Researcher: The target is an archease domain-containing protein from Fervidobacterium thailandense, possibly just one domain of it, and the binder is a nanobody.

Target sequence: MFKDISHTADLAYEVVCRDGEELLKDVIEIVRTHTEFQEEAVRGKNGAKVQKSKRKCYNKLRNLDNVDEDLLFDIVNEIILIIDTGYFPTKVEGTCVYFESRKAVCRLKALTYHMLTIEKEGDNFRIRMVFDV

Starting nanobody: DVQLVESGGGSVQAGGSLRLSCAASGRTSSILMMAWFRQAPGKEREFVVAIRWKGGSPSYADSVKGRFTISVDNAKDTVYLQMNSLKPEDTAVYYCAALARDADGQGTERYWGLGTQVTVSS

The predicted pose of the binder on its target:
Amino acid sequence: MFKDISHTADLAYEVVCRDGEELLKDVIEIVRTHTEFQEEAVRGKNGAKVQKSKRKCYNKLRNLDNVDEDLLFDIVNEIILIIDTGYFPTKVEGTCVYFESRKAVCRLKALTYHMLTIEKEGDNFRIRMVFDV
Amino acid sequence: DVQLVESGGGSVQAGGSLRLSCAASGRTSSILMMAWFRQAPGKEREFVVAIRWKGGSPSYADSVKGRFTISVDNAKDTVYLQMNSLKPEDTAVYYCAALARDADGQGTERYWGLGTQVTVSS
Repeated sequence: MFKDISHTADLAYEVVCRDGEELLKDVIEIVRTHTEFQEEAVRGKNGAKVQKSKRKCYNKLRNLDNVDEDLLFDIVNEIILIIDTGYFPTKVEGTCVYFESRKAVCRLKALTYHMLTIEKEGDNFRIRMVFDV
Repeated sequence: DVQLVESGGGSVQAGGSLRLSCAASGRTSSILMMAWFRQAPGKEREFVVAIRWKGGSPSYADSVKGRFTISVDNAKDTVYLQMNSLKPEDTAVYYCAALARDADGQGTERYWGLGTQVTVSS
């Protein structure tokens, strides 16, 4: 008798951004890259893709000098939890994320604290994120 | 595993208040984040608030900001949702959710309670 002791695979990303809007745009693109949509979204009522949309604003991201690993952990994991309930992030304006009602399976289970960092480099911020999958 | 049990739901007139509780049990030391979601009849489940299990600042949905307050009592492994200035639109089943490390400690798992009904009448 033997047992599979494999660890969950991790995905690591490095984001270079100037502000919170760019950070959020990169985060939702990372999420989208690892998401499989479960229904043909346009099969029926295409034209006006007027899904119920929700907005969540992250005002603390307006100044990345004040952002630490805890805030990154909180925001990214909140977004992942929202996706689990059937809302997918489709647009960022300023530090606000817009979600559309859409069934999806995202492979990213959580952002972890493992190697999570944010460091200022000149006019940019370098952020390292490791996701549990 | 982690188990979540919501309580404190009930009926109240508009303008009233209720306090919900979510008691966590099992591997509660593995909990990283707690959240409340709600689902009205015939609607999708929607985000209400999330907070890191230890020392976090809460993050509220716009529709409840200023009226709802979340708090965590780590000594009792319980999260509370104080709901003030309730409106008929707040009528829903309220679900507690947790993000936690799994039993191996290397991955993560999401846990949901069974919900508690909140009814706000005009």

Where do they meet?

Modeller: The site centres on a helical stretch of the target from Asp70 to Thr85, mixing acidic and hydrophobic side chains. Nearby strands contribute Lys54 to Lys56, Ala110 and Asp132. The nanobody uses both its CDR loops and its framework, numbered sequentially here. Every structure and binding outcome is computed, with nothing measured. Each round is compared with the parent, the best design so far.

Researcher: Is Gly107His, in the nanobody's CDR3, an upgrade over the starting design?

Modeller: Yes, it's a predicted upgrade, and it becomes the parent. Glycine only grazes target Asp132, and so does histidine, so the contacts don't explain the gain.

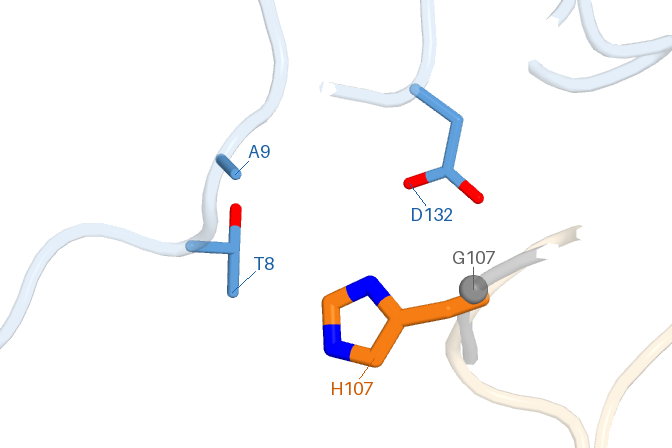
Gly107His near target Thr8, Ala9 and Asp132, with the old side chain gray, the new one orange and target residues blue. Only one of the repeated predictions is pictured each time, with dashes for its possible hydrogen bonds; some don't hold up in repeat predictions, and the text doesn't count them.

Researcher: What does Met33Ser in CDR1 do to complex formation?

Modeller: It is predicted to be strongly disfavoured, so Met33 stays. Methionine lies against target Asp74 and Asn77, whereas the serine variant has no reliable placement. Serine is probably too short to fill that space against the helix.

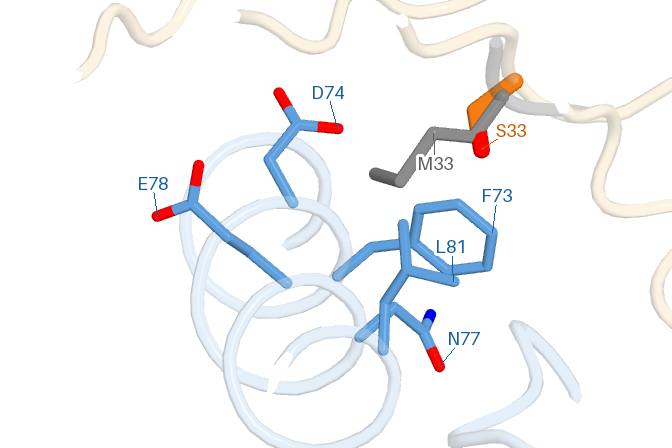
Met33Ser with target Phe73, Asp74, Asn77, Glu78 and Leu81.

Researcher: Evaluate Thr108Tyr in CDR3: better binder, worse or equivalent?

Modeller: A better binder, as modelled, and the new parent. Threonine touches target Ala110 and hydrogen-bonds to Asp132 through both backbone and side chain. Tyrosine gives up the side-chain bond but keeps the backbone one, and rests against target Phe73, Ala110, Thr112 and Asp132. That broader coverage seems to outweigh both the lost bond and the loss of a salt bridge between nanobody Arg52 and target Asp70.

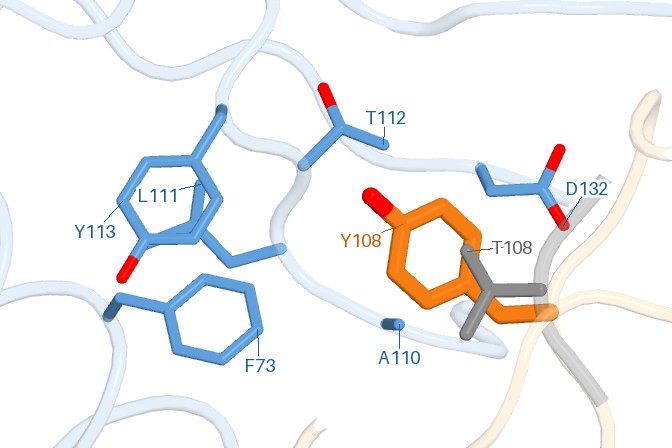
Thr108Tyr with target Phe73, Ala110, Thr112 and Asp132.

Researcher: Is a variant with Met33Phe and the CDR3 change Asp104Glu worse at binding than the parent?

Modeller: Yes, far worse in the prediction, and neither change is kept. Phenylalanine meets target Glu78 and Leu81 instead of Asp74 and Asn77, while position 104 has no lasting contact with either acid. A rigid ring may fit poorly where flexible methionine sits, though the pairing prevents assigning blame.

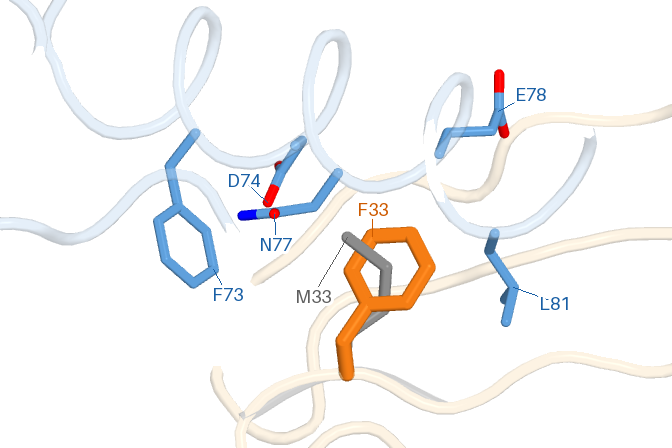
Met33Phe with target Asp74, Asn77, Glu78 and Leu81.

Researcher: Is Tyr108Leu an upgrade?

Modeller: No, it's a predicted downgrade, so tyrosine remains. Leucine keeps the backbone hydrogen bond to target Asp132 and still touches Ala110 and Thr112, but no longer nestles against Phe73 or Asp132. Hydrophobicity alone appears insufficient without the ring's reach.

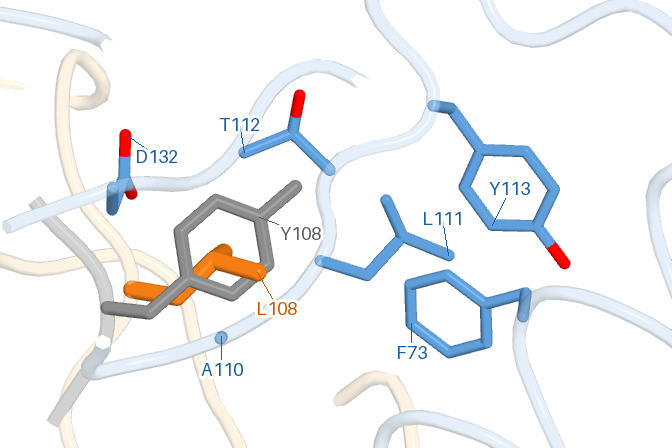
Tyr108Leu with target Phe73, Ala110, Thr112 and Asp132.

Researcher: How does Asp104Tyr affect complex formation?

Modeller: It is predicted to leave it about the same, and the parent stands. Neither side chain holds a consistent contact with the target, which may be why exchanging a charge for a ring matters so little.

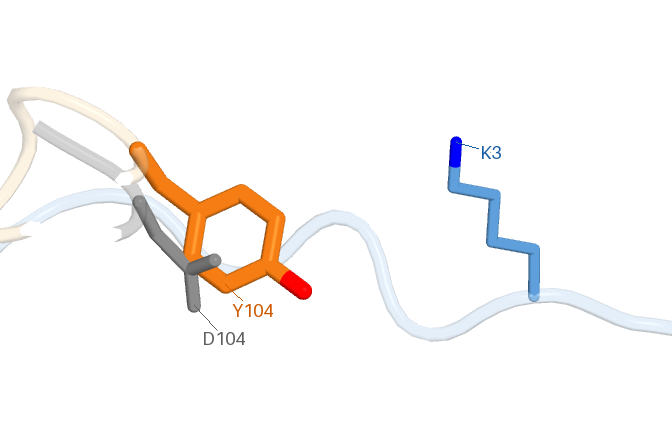
Asp104Tyr with target Lys3.

Researcher: Take Ala50Ile with Ser57Asn, both in CDR2. Better, worse or equivalent?

Modeller: A much worse binder by prediction, so both are dropped. In the parent, Ala50 just brushes target Glu78, and Ser57 brushes target Lys60. The variant cannot be placed with confidence. Larger side chains may crowd the interface, particularly branched isoleucine, but either change could be responsible.

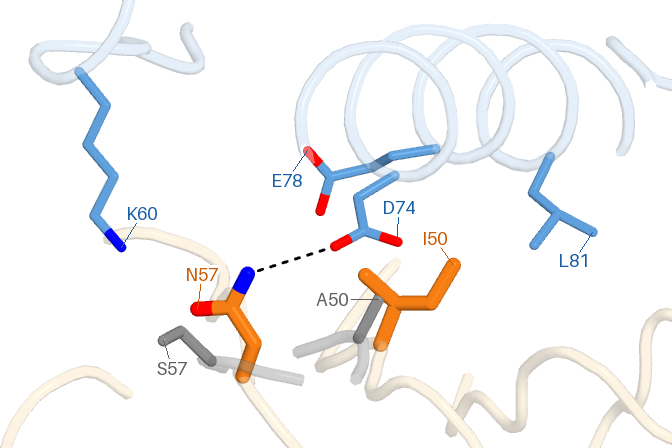
Ser57Asn and Ala50Ile with target Lys60, Asp74, Glu78 and Leu81.

Researcher: Does combining Arg52Asp in CDR2 with Leu99Arg in CDR3 make binding worse?

Modeller: Yes, it is expected to be far worse, and the parent is unchanged. Arg52 lies against target Asp70 and Asp74, hydrogen-bonding to the former's backbone and forming a salt bridge with the latter. Leu99 sits against target Asn77 and Ala110. No dependable arrangement emerges for the variant. Aspartate would face like charges, and arginine would bring charge into leucine's place, so both are plausible causes.

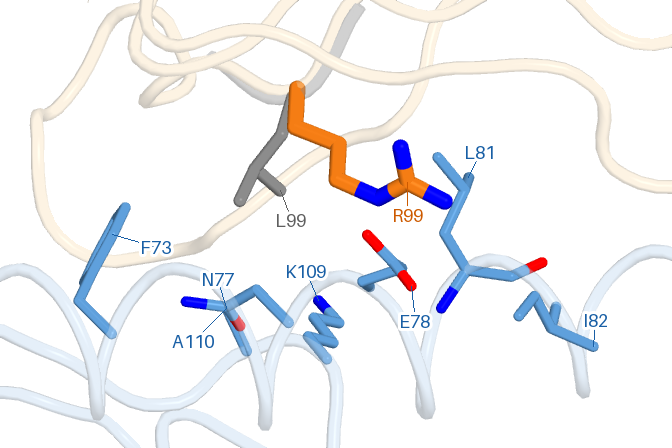
Leu99Arg, with the variant laid onto the parent's pose, near target Phe73, Asn77, Leu81 and Ala110.

Researcher: Is Tyr108His together with Glu109Trp, also in CDR3, an upgrade?

Modeller: No, it's a large predicted downgrade, and neither is retained. His108 keeps the backbone bond and its contacts with target Ala110 and Thr112. It adds a side-chain hydrogen bond to Asp132 but loses tyrosine's packing against that residue and Phe73. Nanobody His107 also loses the hydrogen bond it makes to Asp132 in the parent. Position 109 makes no persistent contact before or after, although tryptophan could still disturb the loop.

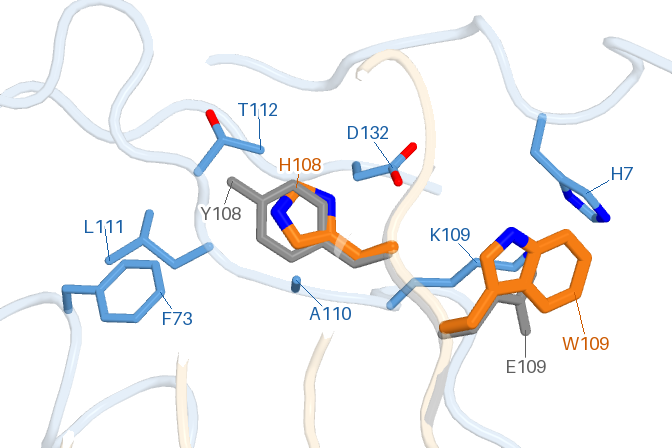
Tyr108His and Glu109Trp with target Phe73, Ala110, Thr112 and Asp132.

Researcher: What happens to complex formation with Arg52Lys and the CDR3 change Ala97Tyr?

Modeller: It is predicted to be heavily disfavoured, so the parent stays. The variant's position on the target is uncertain. Lysine preserves the charge, but may not reproduce arginine's hold on target Asp70 and Asp74. Ala97 only skims target Leu81, and tyrosine may not fit there. This round cannot separate those explanations.

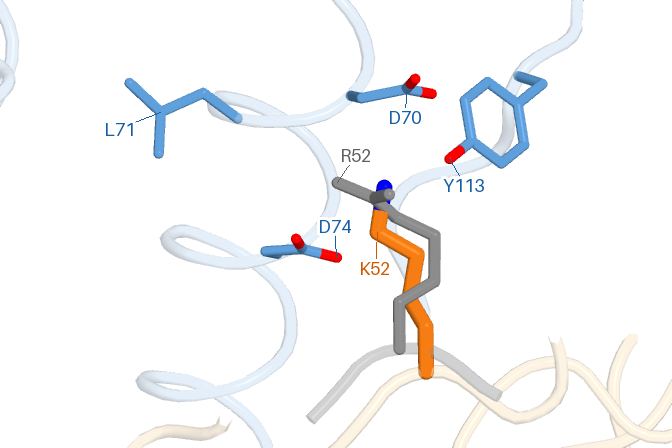
Arg52Lys with target Asp70, Leu71, Asp74 and Tyr113.

Researcher: How would you rate Tyr108Ser against the parent?

Modeller: A far worse binder in the model, and it is discarded. Serine hydrogen-bonds to target Asp132 through backbone and side chain, but all of tyrosine's packing disappears, as does nanobody His107's hold on Asp132. New contacts from nanobody Met33 to target Leu81, and from nanobody Trp112 to target Asp84, don't compensate. Covering surface seems to matter more at 108 than adding a hydrogen bond.

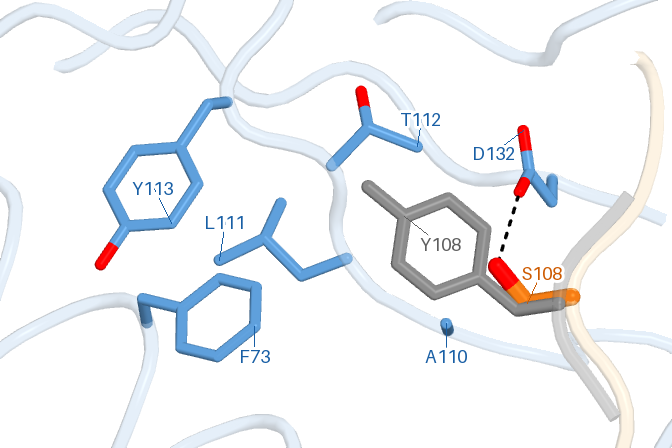
Tyr108Ser with target Phe73, Ala110, Thr112 and Asp132.

Researcher: Is the variant with Asp104Tyr and Arg110Lys, both in CDR3, worse at binding?

Modeller: No, it's predicted to be better, and both changes enter the new parent. Tyr104 now leans on target Lys3, where aspartate had no stable contact. Lys110 does what arginine did: it lies against target Leu81 and Asp84, forms a salt bridge with Asp84 and hydrogen-bonds to the backbone of Lys109. Nanobody Arg52 loses its close packing against target Asp74. Asp104Tyr alone made little difference, which points to lysine or the combination, but the unchanged contacts at 110 don't show why.

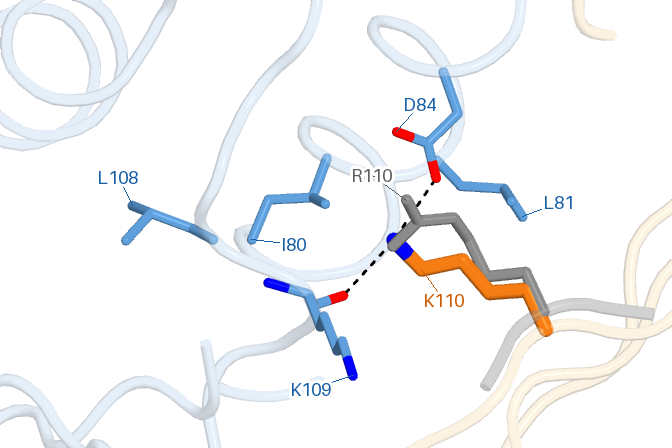
Arg110Lys with target Leu81, Asp84 and Lys109.

Researcher: Is Leu32Met in CDR1 an upgrade?

Modeller: No, it's predicted to be a sideways move, so leucine stays. Methionine keeps leucine's contact with target Phe73 and also reaches Tyr113, while nanobody Arg52 settles back against target Asp74. Those additions bring no evident benefit.

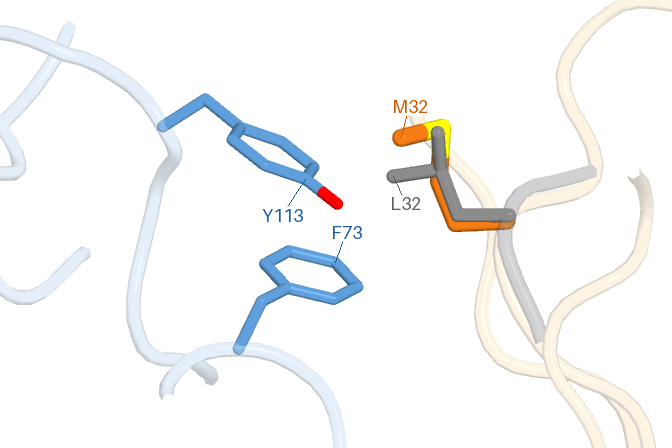
Leu32Met with target Phe73 and Tyr113.

Researcher: What does Tyr104Trp do to complex formation?

Modeller: It is predicted to be essentially unaffected, and tyrosine is kept. Tryptophan loses the contact with target Lys3 and finds no regular replacement, suggesting that this contact contributes little.

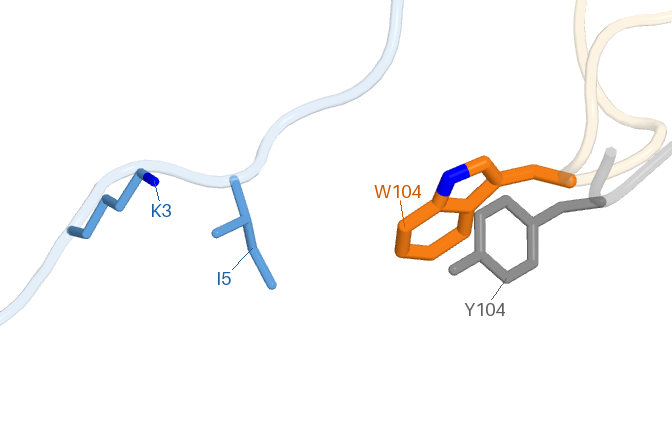
Tyr104Trp with target Lys3 and Ile5.

Researcher: Evaluate Leu32Asn: better, worse or equivalent?

Modeller: Roughly equivalent in predicted binding, so the parent stands. Asparagine touches target Phe73 just as leucine does. This position apparently accepts polar as well as hydrophobic side chains of moderate size.

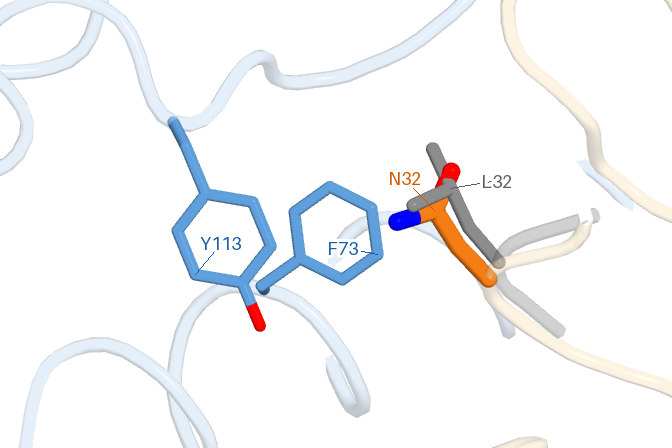
Leu32Asn with target Phe73 and Tyr113.

Researcher: Which design is best overall?

Modeller: The one carrying Asp104Tyr, Gly107His, Thr108Tyr and Arg110Lys, all in CDR3. It is predicted to bind far better than the start, with a confidently modelled interface.

Final nanobody: DVQLVESGGGSVQAGGSLRLSCAASGRTSSILMMAWFRQAPGKEREFVVAIRWKGGSPSYADSVKGRFTISVDNAKDTVYLQMNSLKPEDTAVYYCAALARDAYGQHYEKYWGLGTQVTVSS

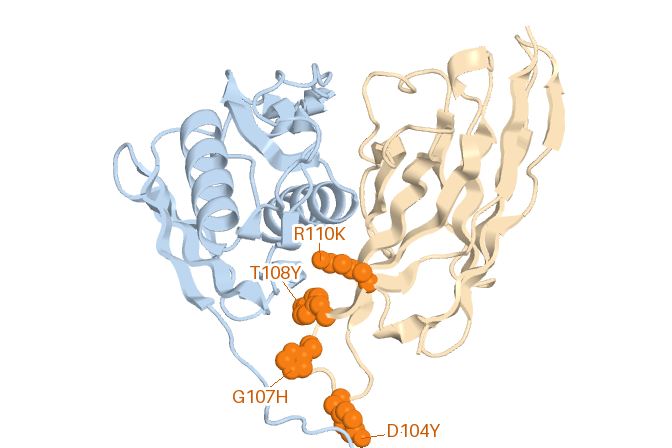
The whole final complex, with the target pale blue, the nanobody pale orange and side chains that differ from the start as orange spheres.

Researcher: So what does this target want from a binder?

Modeller: The predictions favour tyrosine at nanobody position 108, spanning target Phe73, Ala110 and Thr112 while its backbone bonds to Asp132. They favour histidine at 107, which ends up against target Thr8 and Asp132, and methionine at 33 against Asn77. The best design also offers Lys110 to target Asp84, Arg52 to Asp74 and Leu99 to Phe73, Asn77 and Ala110, though none of those positions was varied alone.

In the framework, never varied, Phe37 and Phe47 cover the target helix around Leu81 and Ile82, while Glu46 and Asp62 pair with target Lys54 and Arg55. Nanobody positions 32 and 104 look tolerant.

The predictions argue against smaller side chains at 108 and serine at 33. More tentatively, because the changes came in pairs, they discourage phenylalanine at 33, replacing Arg52, putting charge at 99, or adding bulk at 50, 57, 97 or 109.